Q: How does a nanobody hold a helical surface where greasy side chains lie among charged ones? Covering the first sheds water favorably, but burying the second is costly without a partner. The target is a bacterial four helix bundle protein.

Target sequence: MDKPHKKLDVWKLSMELSRRIYHLTAGNPGEGKFGLVPQMRRAAVSVPSNLAKGAARSSDNEFRNFLSIARSSLSELDTQLDLSQQLGFITVESRSEVDGLLTRVDKMLYALYQLKKGIVPSK

Starting nanobody: QVQLQESGGGLVQAGGSLRLSCAASGSISSIEFFDWDRQAPGKQRELVATIDEFGITLYADSVKGRFTISRDNAKNTVYLQMNSLKPEDTAVYYCNAEIIISFRSSIDYWGQGTQVTVSS

This is the structural model for those sequences.
């Protein structure tokens, strides 16, 4: 099977982000922590999964759609990290260990989205 | 406050090469991303290449294999090596430096642009 997504540095980075989220959320779940942990892990894994789906498509428009879905998953994950920290499930220190990677993946997804038609985003 | 100064543009024959430079100066914290954009006459500005602080790069399909983005973190400088230039590469090239504040919150600085003209 052709695996074009494995040539992408952003896919490799998103896989690393997923591993870090699993590490960050390891431990005995509490009542509320139990419900939030699976959602965070799902959101994290959704990023490389949608990159793989998009890279398997033949059109740039379809690829861009999957990139948009991946970026939405990053927004979800960022919100869940904020909530986890506010609820005391993770520390400021452990949260900060993933923030850099989260931001790098998001920026690279955005750049890839823009590069697939050469459109510069309006801000 | 950060200032960006592009250099290295000019007139070149098709098939030729140019190397663009963009140096950041001023009150500089860590610059997480440098981009090169271009805008040809009558066209929308487009992202050409990006590089993060660890050297991970992305390129537009139209320049892949011909252009190489690189950076020198000690000098806060980004470069664009442009080989096998084509008339369709004619554009004003802009440098961008991005400093990350938090998730999806950043400060962007832009250069004034440098003209690249590729004659046929």
């Amino acid at each position: 099977m052709d695996k074009p997504h494995k040539k992408l540095d952003v896919w490799k980075l998103s896989m690393e982000l997923s591993r870090r989220i699993y590490h960050l959320t390891a431990g005995n779940p509490g009542e509320g922590k139990f419900g939030l942990v699976p959602q965070m892990r799902r959101a994290a894994v959704s990023v490389p999964s949608n990159l793989a789906k998009g890279a398997a498509r033949s059109s740039d428009n379809e690829f861009r759609n999957f990139l948009s879905i991946a970026r939405s998953s990053l927004s979800e994950l960022d919100t869940q990290l904020d909530l986890s920290q506010q609820l005391g499930f993770i520390t400021v220190e452990s949260r900060s260990e993933v923030d850099g990677l989260l931001t790098r993946v998001d920026k690279m997804l955005y750049a890839l989205y823009q590069l697939k038609k050469g459109i510069v985003p309006s801000k | 406050q950060v200032q960006l100064q592009e250099s290295g543009g000019g007139l070149v024959q098709a098939g030729g090469s140019l190397r663009l430079s963009c140096a950041a100066s001023g009150s500089i914290s860590s610059i997480e991303f440098f981009d090169w954009d271009r805008q040809a006459p009558g066209k929308q500005r487009e992202l050409v290449a990006t590089i993060d602080e660890f050297g991970i790069t992305l390129y537009a399909d139209s320049v892949k294999g011909r252009f190489t983005i690189s950076r020198d973190n000690a000098k806060n400088t980004v470069y664009l090596q442009m080989n096998s230039l084509k008339p369709e590469d004619t554009a004003v090239y802009y440098c961008n430096a991005e400093i990350i504040i938090s998730f999806r919150s950043s400060i962007d600085y832009w250069g004034q642009g440098t003209q690249v003209t590729v004659s046929s």

A: It has to match that patchwork side chain by side chain. All structures and outcomes here are model predictions, and none comes from an experiment. Numbering runs sequentially along each chain, with no antibody scheme. Mutations are always in the binder, and each design is built on and compared with the reference, the best design so far.

Q: Binder I56, in CDR2, rests against target D9 and M108. Is I56L a good idea or a bad idea for binding?

A: A good idea: predicted affinity rises, and this becomes the reference. Leucine keeps those neighbors and adds target L13, while binder F33 picks up target R104. Branching farther from the backbone probably lets leucine reach more of the greasy patch.

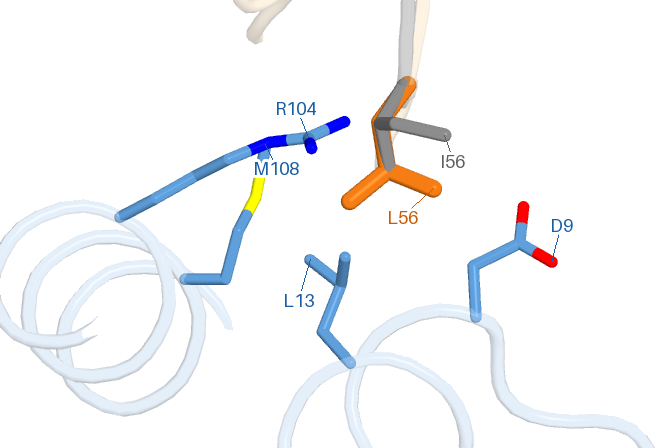
I56L near target D9, L13, R104 and M108, with the old side chain gray, the new one orange and target residues blue. Dashes in these pictures mark polar contacts in a single prediction; a bond that most other predictions lack is treated as absent in the text.

Q: The binder has its own R104, in CDR3. It forms a salt bridge with target D106 and hydrogen bonds to target S75 and the backbone of R71, despite R71's like charge. If we make R104G, do we lose affinity?

A: Yes, predicted affinity falls, so arginine stays. Glycine makes no lasting contact, and binder F33 and R45 lose some of theirs too. Removing the side chain likely dismantles a polar network that steadies the complex.

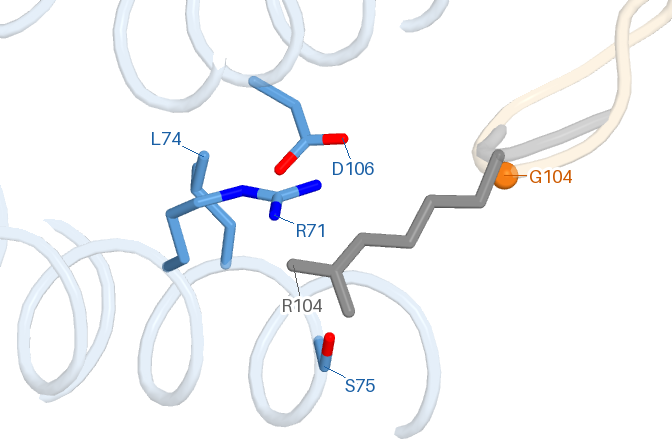
R104G near target R71, L74, S75 and D106.

Q: Binder L56 touches target D9, L13 and M108, and its CDR2 neighbor Y59 grazes target L115. Would L56I with Y59F tighten or loosen the grip?

A: Loosen it, the model predicts, and both are dropped. The two positions keep their neighbors, but framework Q44 and R45 lose contact with target I119 and V120. Undoing the earlier leucine gain plausibly contributes, though the missing tyrosine hydroxyl may also matter.

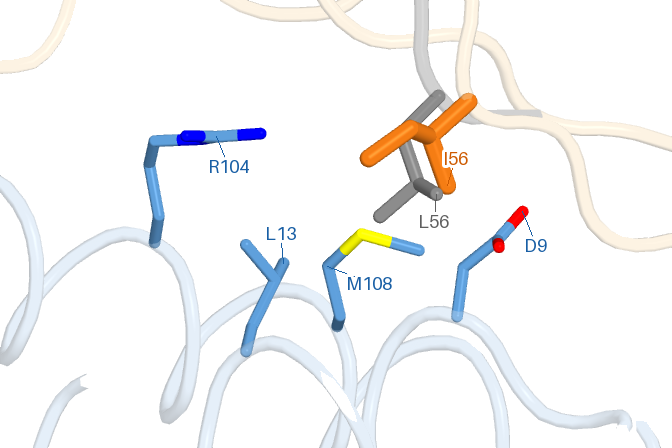
L56I near target D9, L13, R104 and M108.

Q: Binder D35, in CDR1, has no stable partner in this reference, and I100, in CDR3, leans on target T103. How would you describe the impact of D35N with I100L?

A: Negligible, most likely, so the reference stands. N35 also finds no partner, while L100 touches target T103 and K107. The extra contact brings no apparent benefit in this pairing.

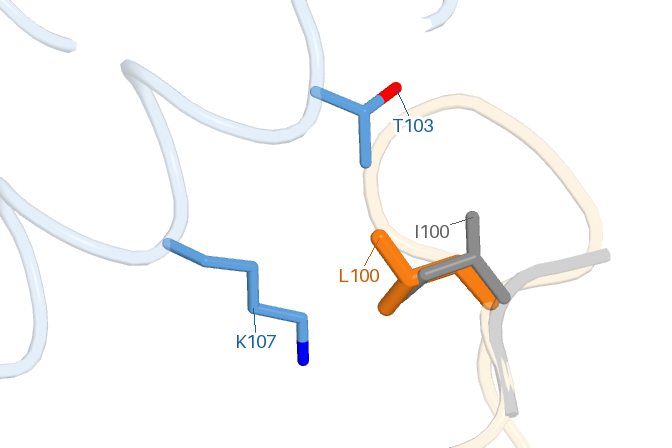
I100L near target T103 and K107.

Q: Binder F34, in CDR1, makes no regular contact, F54 in CDR2 lies against target R104, and S102 in CDR3 brushes target T103. Does the F34Y, F54E, S102R variant hold on as well as before?

A: Yes, and it is predicted to hold even better, so all three enter the reference. E54 still lies against target R104, while Y34 and R102 have no settled partners. Binder F33 gains target T103 and binder E53 gains target R104, though Q44, R45 and E98 lose contacts. An acid could suit the neighborhood of an arginine, but no single mutation can take the credit.

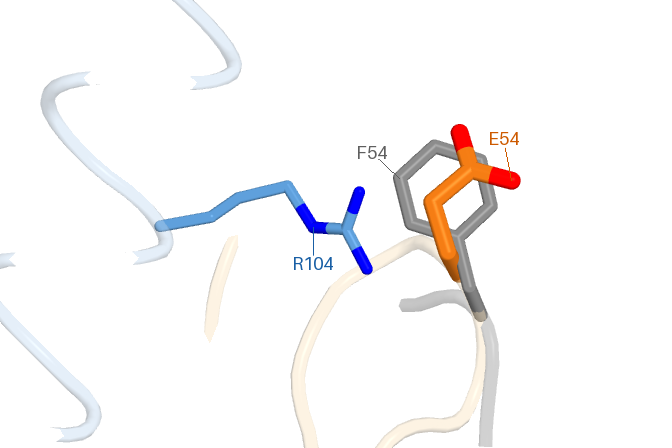
F54E beside target R104.

Q: Binder F33, in CDR1, covers target T103, R104 and K107. L58, in CDR2, sits among target M108, A111, L112 and L115, which Y59 skims. F33A, L58V and Y59N together: good idea or bad?

A: Bad; predicted binding drops sharply, and none is kept. The model cannot place the binder reliably, so there are no new contacts to read. Shrinking three side chains probably strips away too much nonpolar surface, although their shares are unknown.

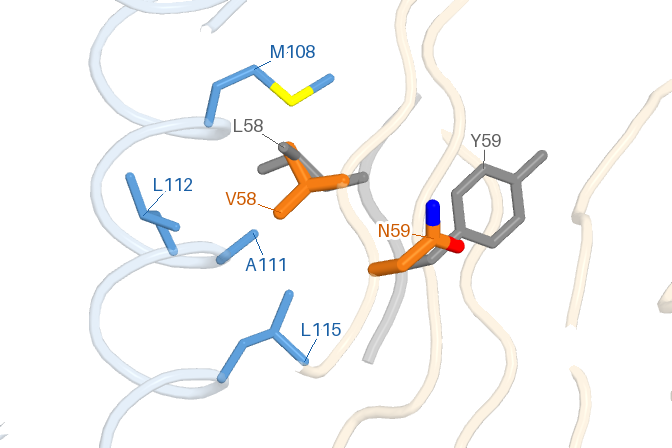
L58V and Y59N near target M108, A111, L112 and L115.

Q: F33 has those same partners, and L56 now touches target D9 and M108. If we make F33L and L56A, do we lose affinity?

A: Yes, computed affinity falls, and the reference is unchanged. L33 loses its hold and A56 retains only target D9. The binder's D35 salt bridge to target K107 and its D52 contact with target M108 also go. Binder T57 gains a backbone hydrogen bond to target D9, and E98 and I100 settle against target K107, but this apparently cannot replace the lost bulk.

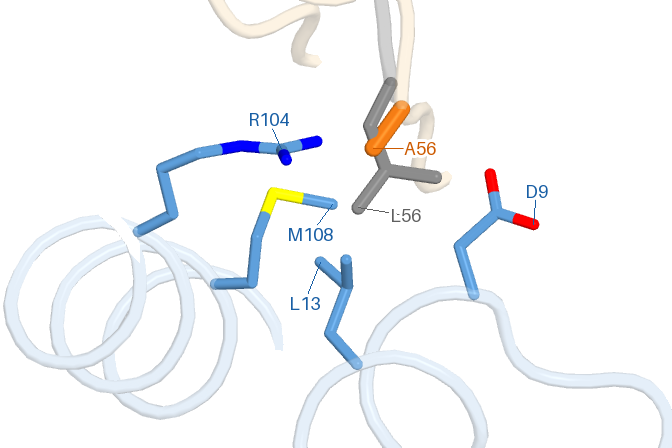
L56A near target D9, L13, R104 and M108.

Q: Binder E32, in CDR1, has no consistent partner, while E98, in CDR3, forms a salt bridge with target K107. Would E32A with E98Q tighten or loosen the grip?

A: Tighten it, by prediction, and this becomes the reference. Q98 hydrogen bonds to target K107, A32 remains unengaged, and framework L47 gains target Q114. Binder D35 already pairs with that lysine, so a neutral amide may serve well while costing less to bury. Removing the charge at 32 could equally be responsible.

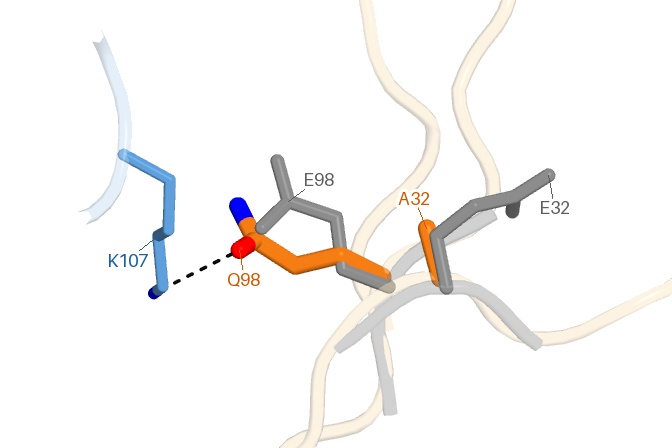
E98Q and E32A, with target K107.

Q: Binder S30, in CDR1, makes no lasting contact, and I100 rests on target T103. What is the impact of S30G with I100P?

A: Probably negligible for predicted binding, and neither is adopted. G30 has no partner, and proline still meets target T103. That modest contact seems not to require isoleucine.

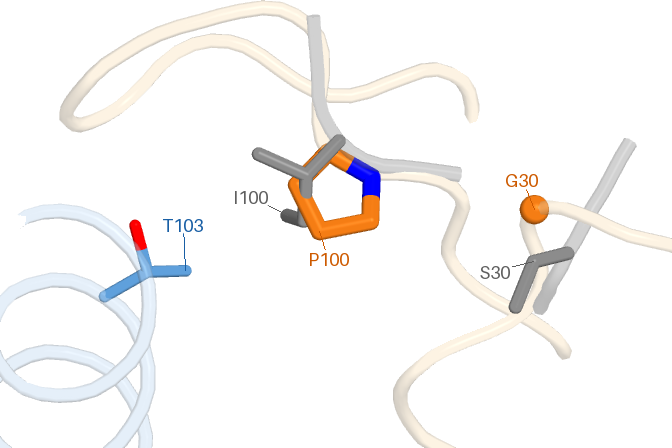
I100P and S30G, with target T103.

Q: Binder E53, in CDR2, has no stable contact in this reference. Does the E53S variant hold on as well?

A: Yes, just as well in the model, so the reference stands. Serine only brushes target R104, suggesting that this position contributes little.

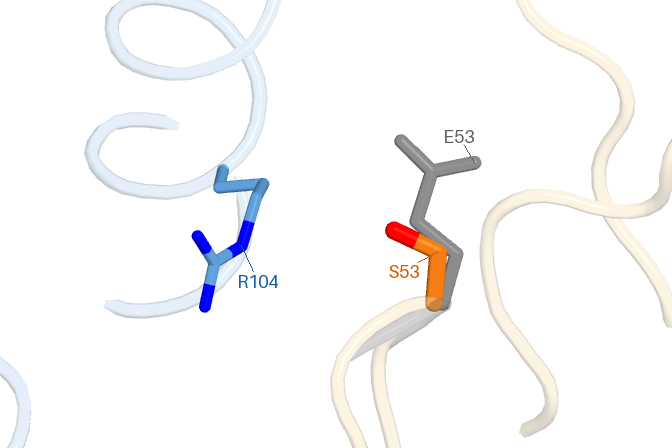
E53S near target R104.

Q: Binder R104 lies against target R71 and D106, with its hydrogen bonds and salt bridge intact. Is R104Y a good idea or a bad one?

A: A bad one; predicted binding drops steeply, and arginine stays. Tyrosine keeps only a contact with target R71, and binder L47 loses target Q114. Since glycine also fares worse, the site seems to need arginine's charge and hydrogen bond donors, which bulk cannot replace.

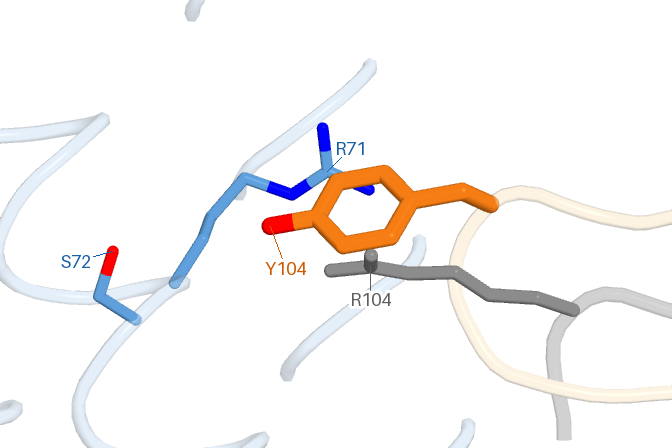
R104Y near target R71 and S72, with the old binder laid onto the new pose.

Q: Binder S30 still has no regular partner. If we make S30G alone, do we lose affinity?

A: Yes, predicted affinity falls, so serine stays. Glycine makes no contact either, but binder L58 loses target A111. A floppier loop is conceivable, yet the same mutation is tolerated alongside I100P, and the contacts offer no clear explanation.

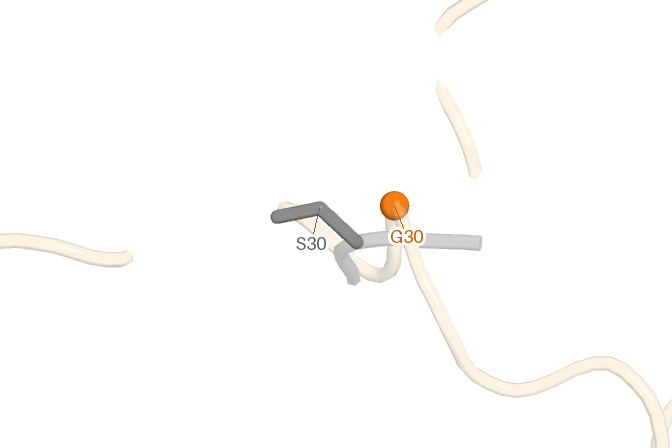
S30G, with no target residue close enough to be drawn.

Q: Binder S105, in CDR3, does not engage the target consistently. Would S105N tighten or loosen the grip?

A: Neither, the model suggests, and it is not adopted. Asparagine finds no partner either, so the swap probably leaves the interface alone.

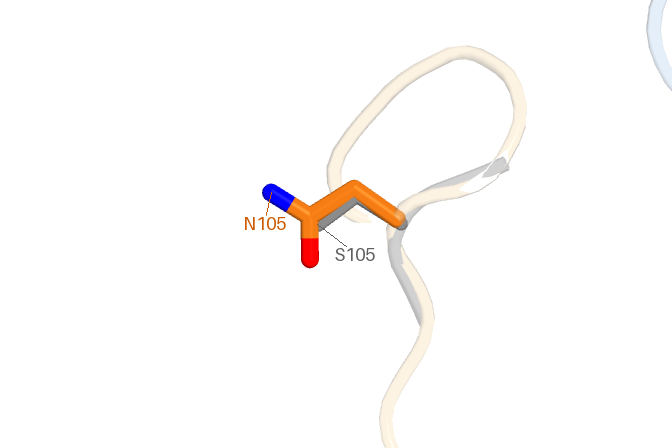
S105N, with no target residue near enough to show.

Q: With I100 against target T103, how would you describe the impact of I100P by itself?

A: Negligible, most likely, and isoleucine stays. Proline preserves the contact, and the modelled loop apparently accommodates its rigid ring.

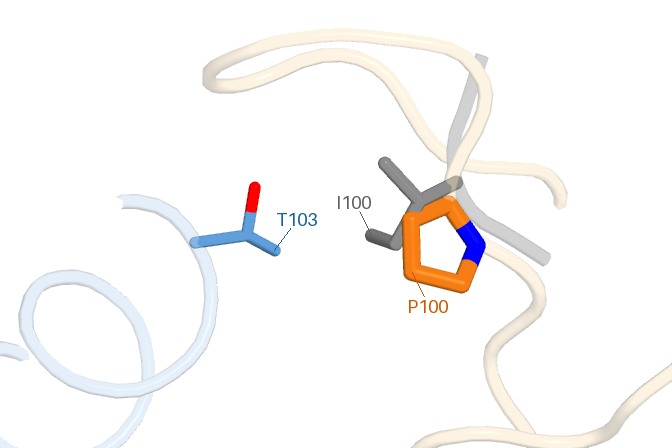
I100P beside target T103.

Q: Binder Q98 hydrogen bonds to target K107. Does the Q98R variant hold on as well as before?

A: No, it is expected to hold less well, so glutamine stays. Arginine presses against target K107, bringing two positive charges together. Binder T50 gains a hydrogen bond to that lysine, but the likely repulsion seems to outweigh it.

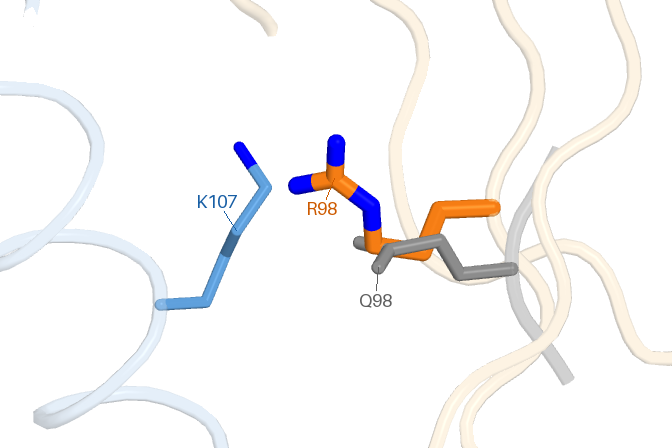
Q98R beside target K107.

Q: Binder E54 lies against target R104. E54A: good idea or bad?

A: Neither, really. Predicted binding holds steady, and the reference stands. Alanine only grazes target R104, so the acid looks dispensable. The earlier gain involving F54E may owe more to removing the ring, or to the accompanying mutations.

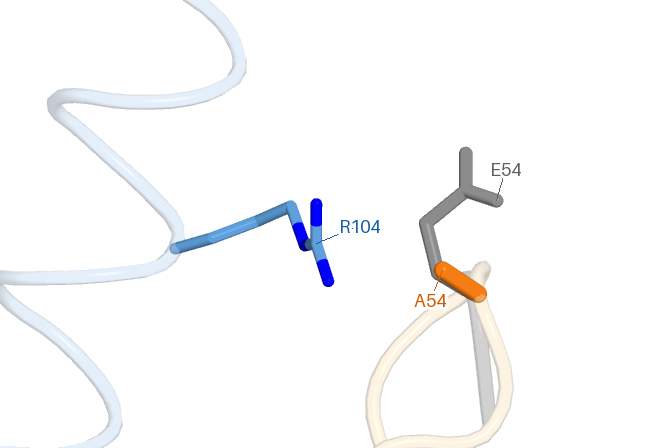
E54A beside target R104.

Q: Binder L58 nestles against target M108, A111 and L112, and F103, in CDR3, sits among target L74, S75, D78, L102 and D106. If we make L58R and F103T, do we lose affinity?

A: Yes, predicted affinity falls heavily, and both are discarded. No trustworthy bound arrangement emerges. One mutation puts a charge on a greasy patch and the other removes a well-surrounded ring, so either or both could be to blame.

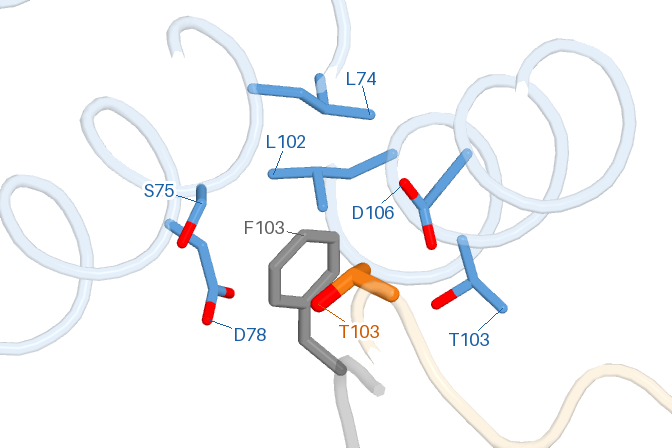
F103T near target L74, S75, D78, L102, T103 and D106.

Q: In the binder's CDR3, I100 touches target T103, while R102 and S105 have no stable partners. Would I100P, R102S and S105N together tighten or loosen the grip?

A: Neither, by prediction, so the reference stands. P100 keeps target T103, and S102 and N105 remain unengaged. These positions seem permissive, which also casts doubt on R102 as the source of the earlier gain.

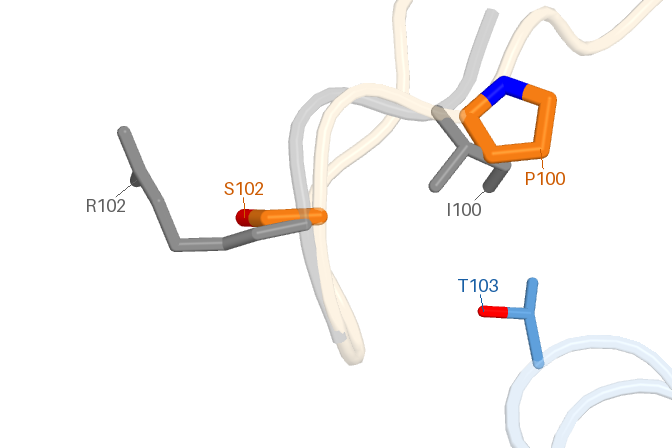
I100P and R102S, with target T103.

Q: Which design comes out best overall?

A: The one carrying E32A, F34Y, F54E, I56L, E98Q and S102R. It is predicted to bind far better than the start, and its interface is modelled with confidence.

Final nanobody: QVQLQESGGGLVQAGGSLRLSCAASGSISSIAFYDWDRQAPGKQRELVATIDEEGLTLYADSVKGRFTISRDNAKNTVYLQMNSLKPEDTAVYYCNAQIIIRFRSSIDYWGQGTQVTVSS

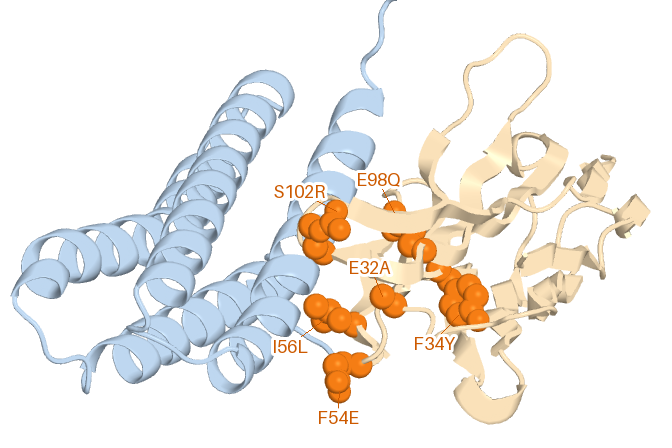
The whole final complex, with the target pale blue, the binder pale orange and side chains that differ from the start as orange spheres.

Q: What does this target want from a binder?

A: The predictions favor nonpolar cover for its greasy patches: binder L56 and L58 around target M108, F33 across target T103, R104 and K107, and F103 beside target L74 and L102. Designs that shrink or charge these positions fare worse, though always with several mutations at once, so individual contributions remain uncertain.

They also favor matched polar partners. The clearest is binder R104, which engages target D106, S75 and the R71 backbone. Target K107 is served by an acid at binder 35 and a neutral amide at 98. Binder D52 and D61 pair with target R104 and K116, and L47 covers target A111 and L115, but these three binder residues are untested.

Binder positions 53, 54, 100, 102 and 105 tolerate the substitutions tried. The predictions argue against replacing binder R104, placing a positive charge at 98 or thinning the nonpolar cover, and they suggest caution with a lone glycine at 30.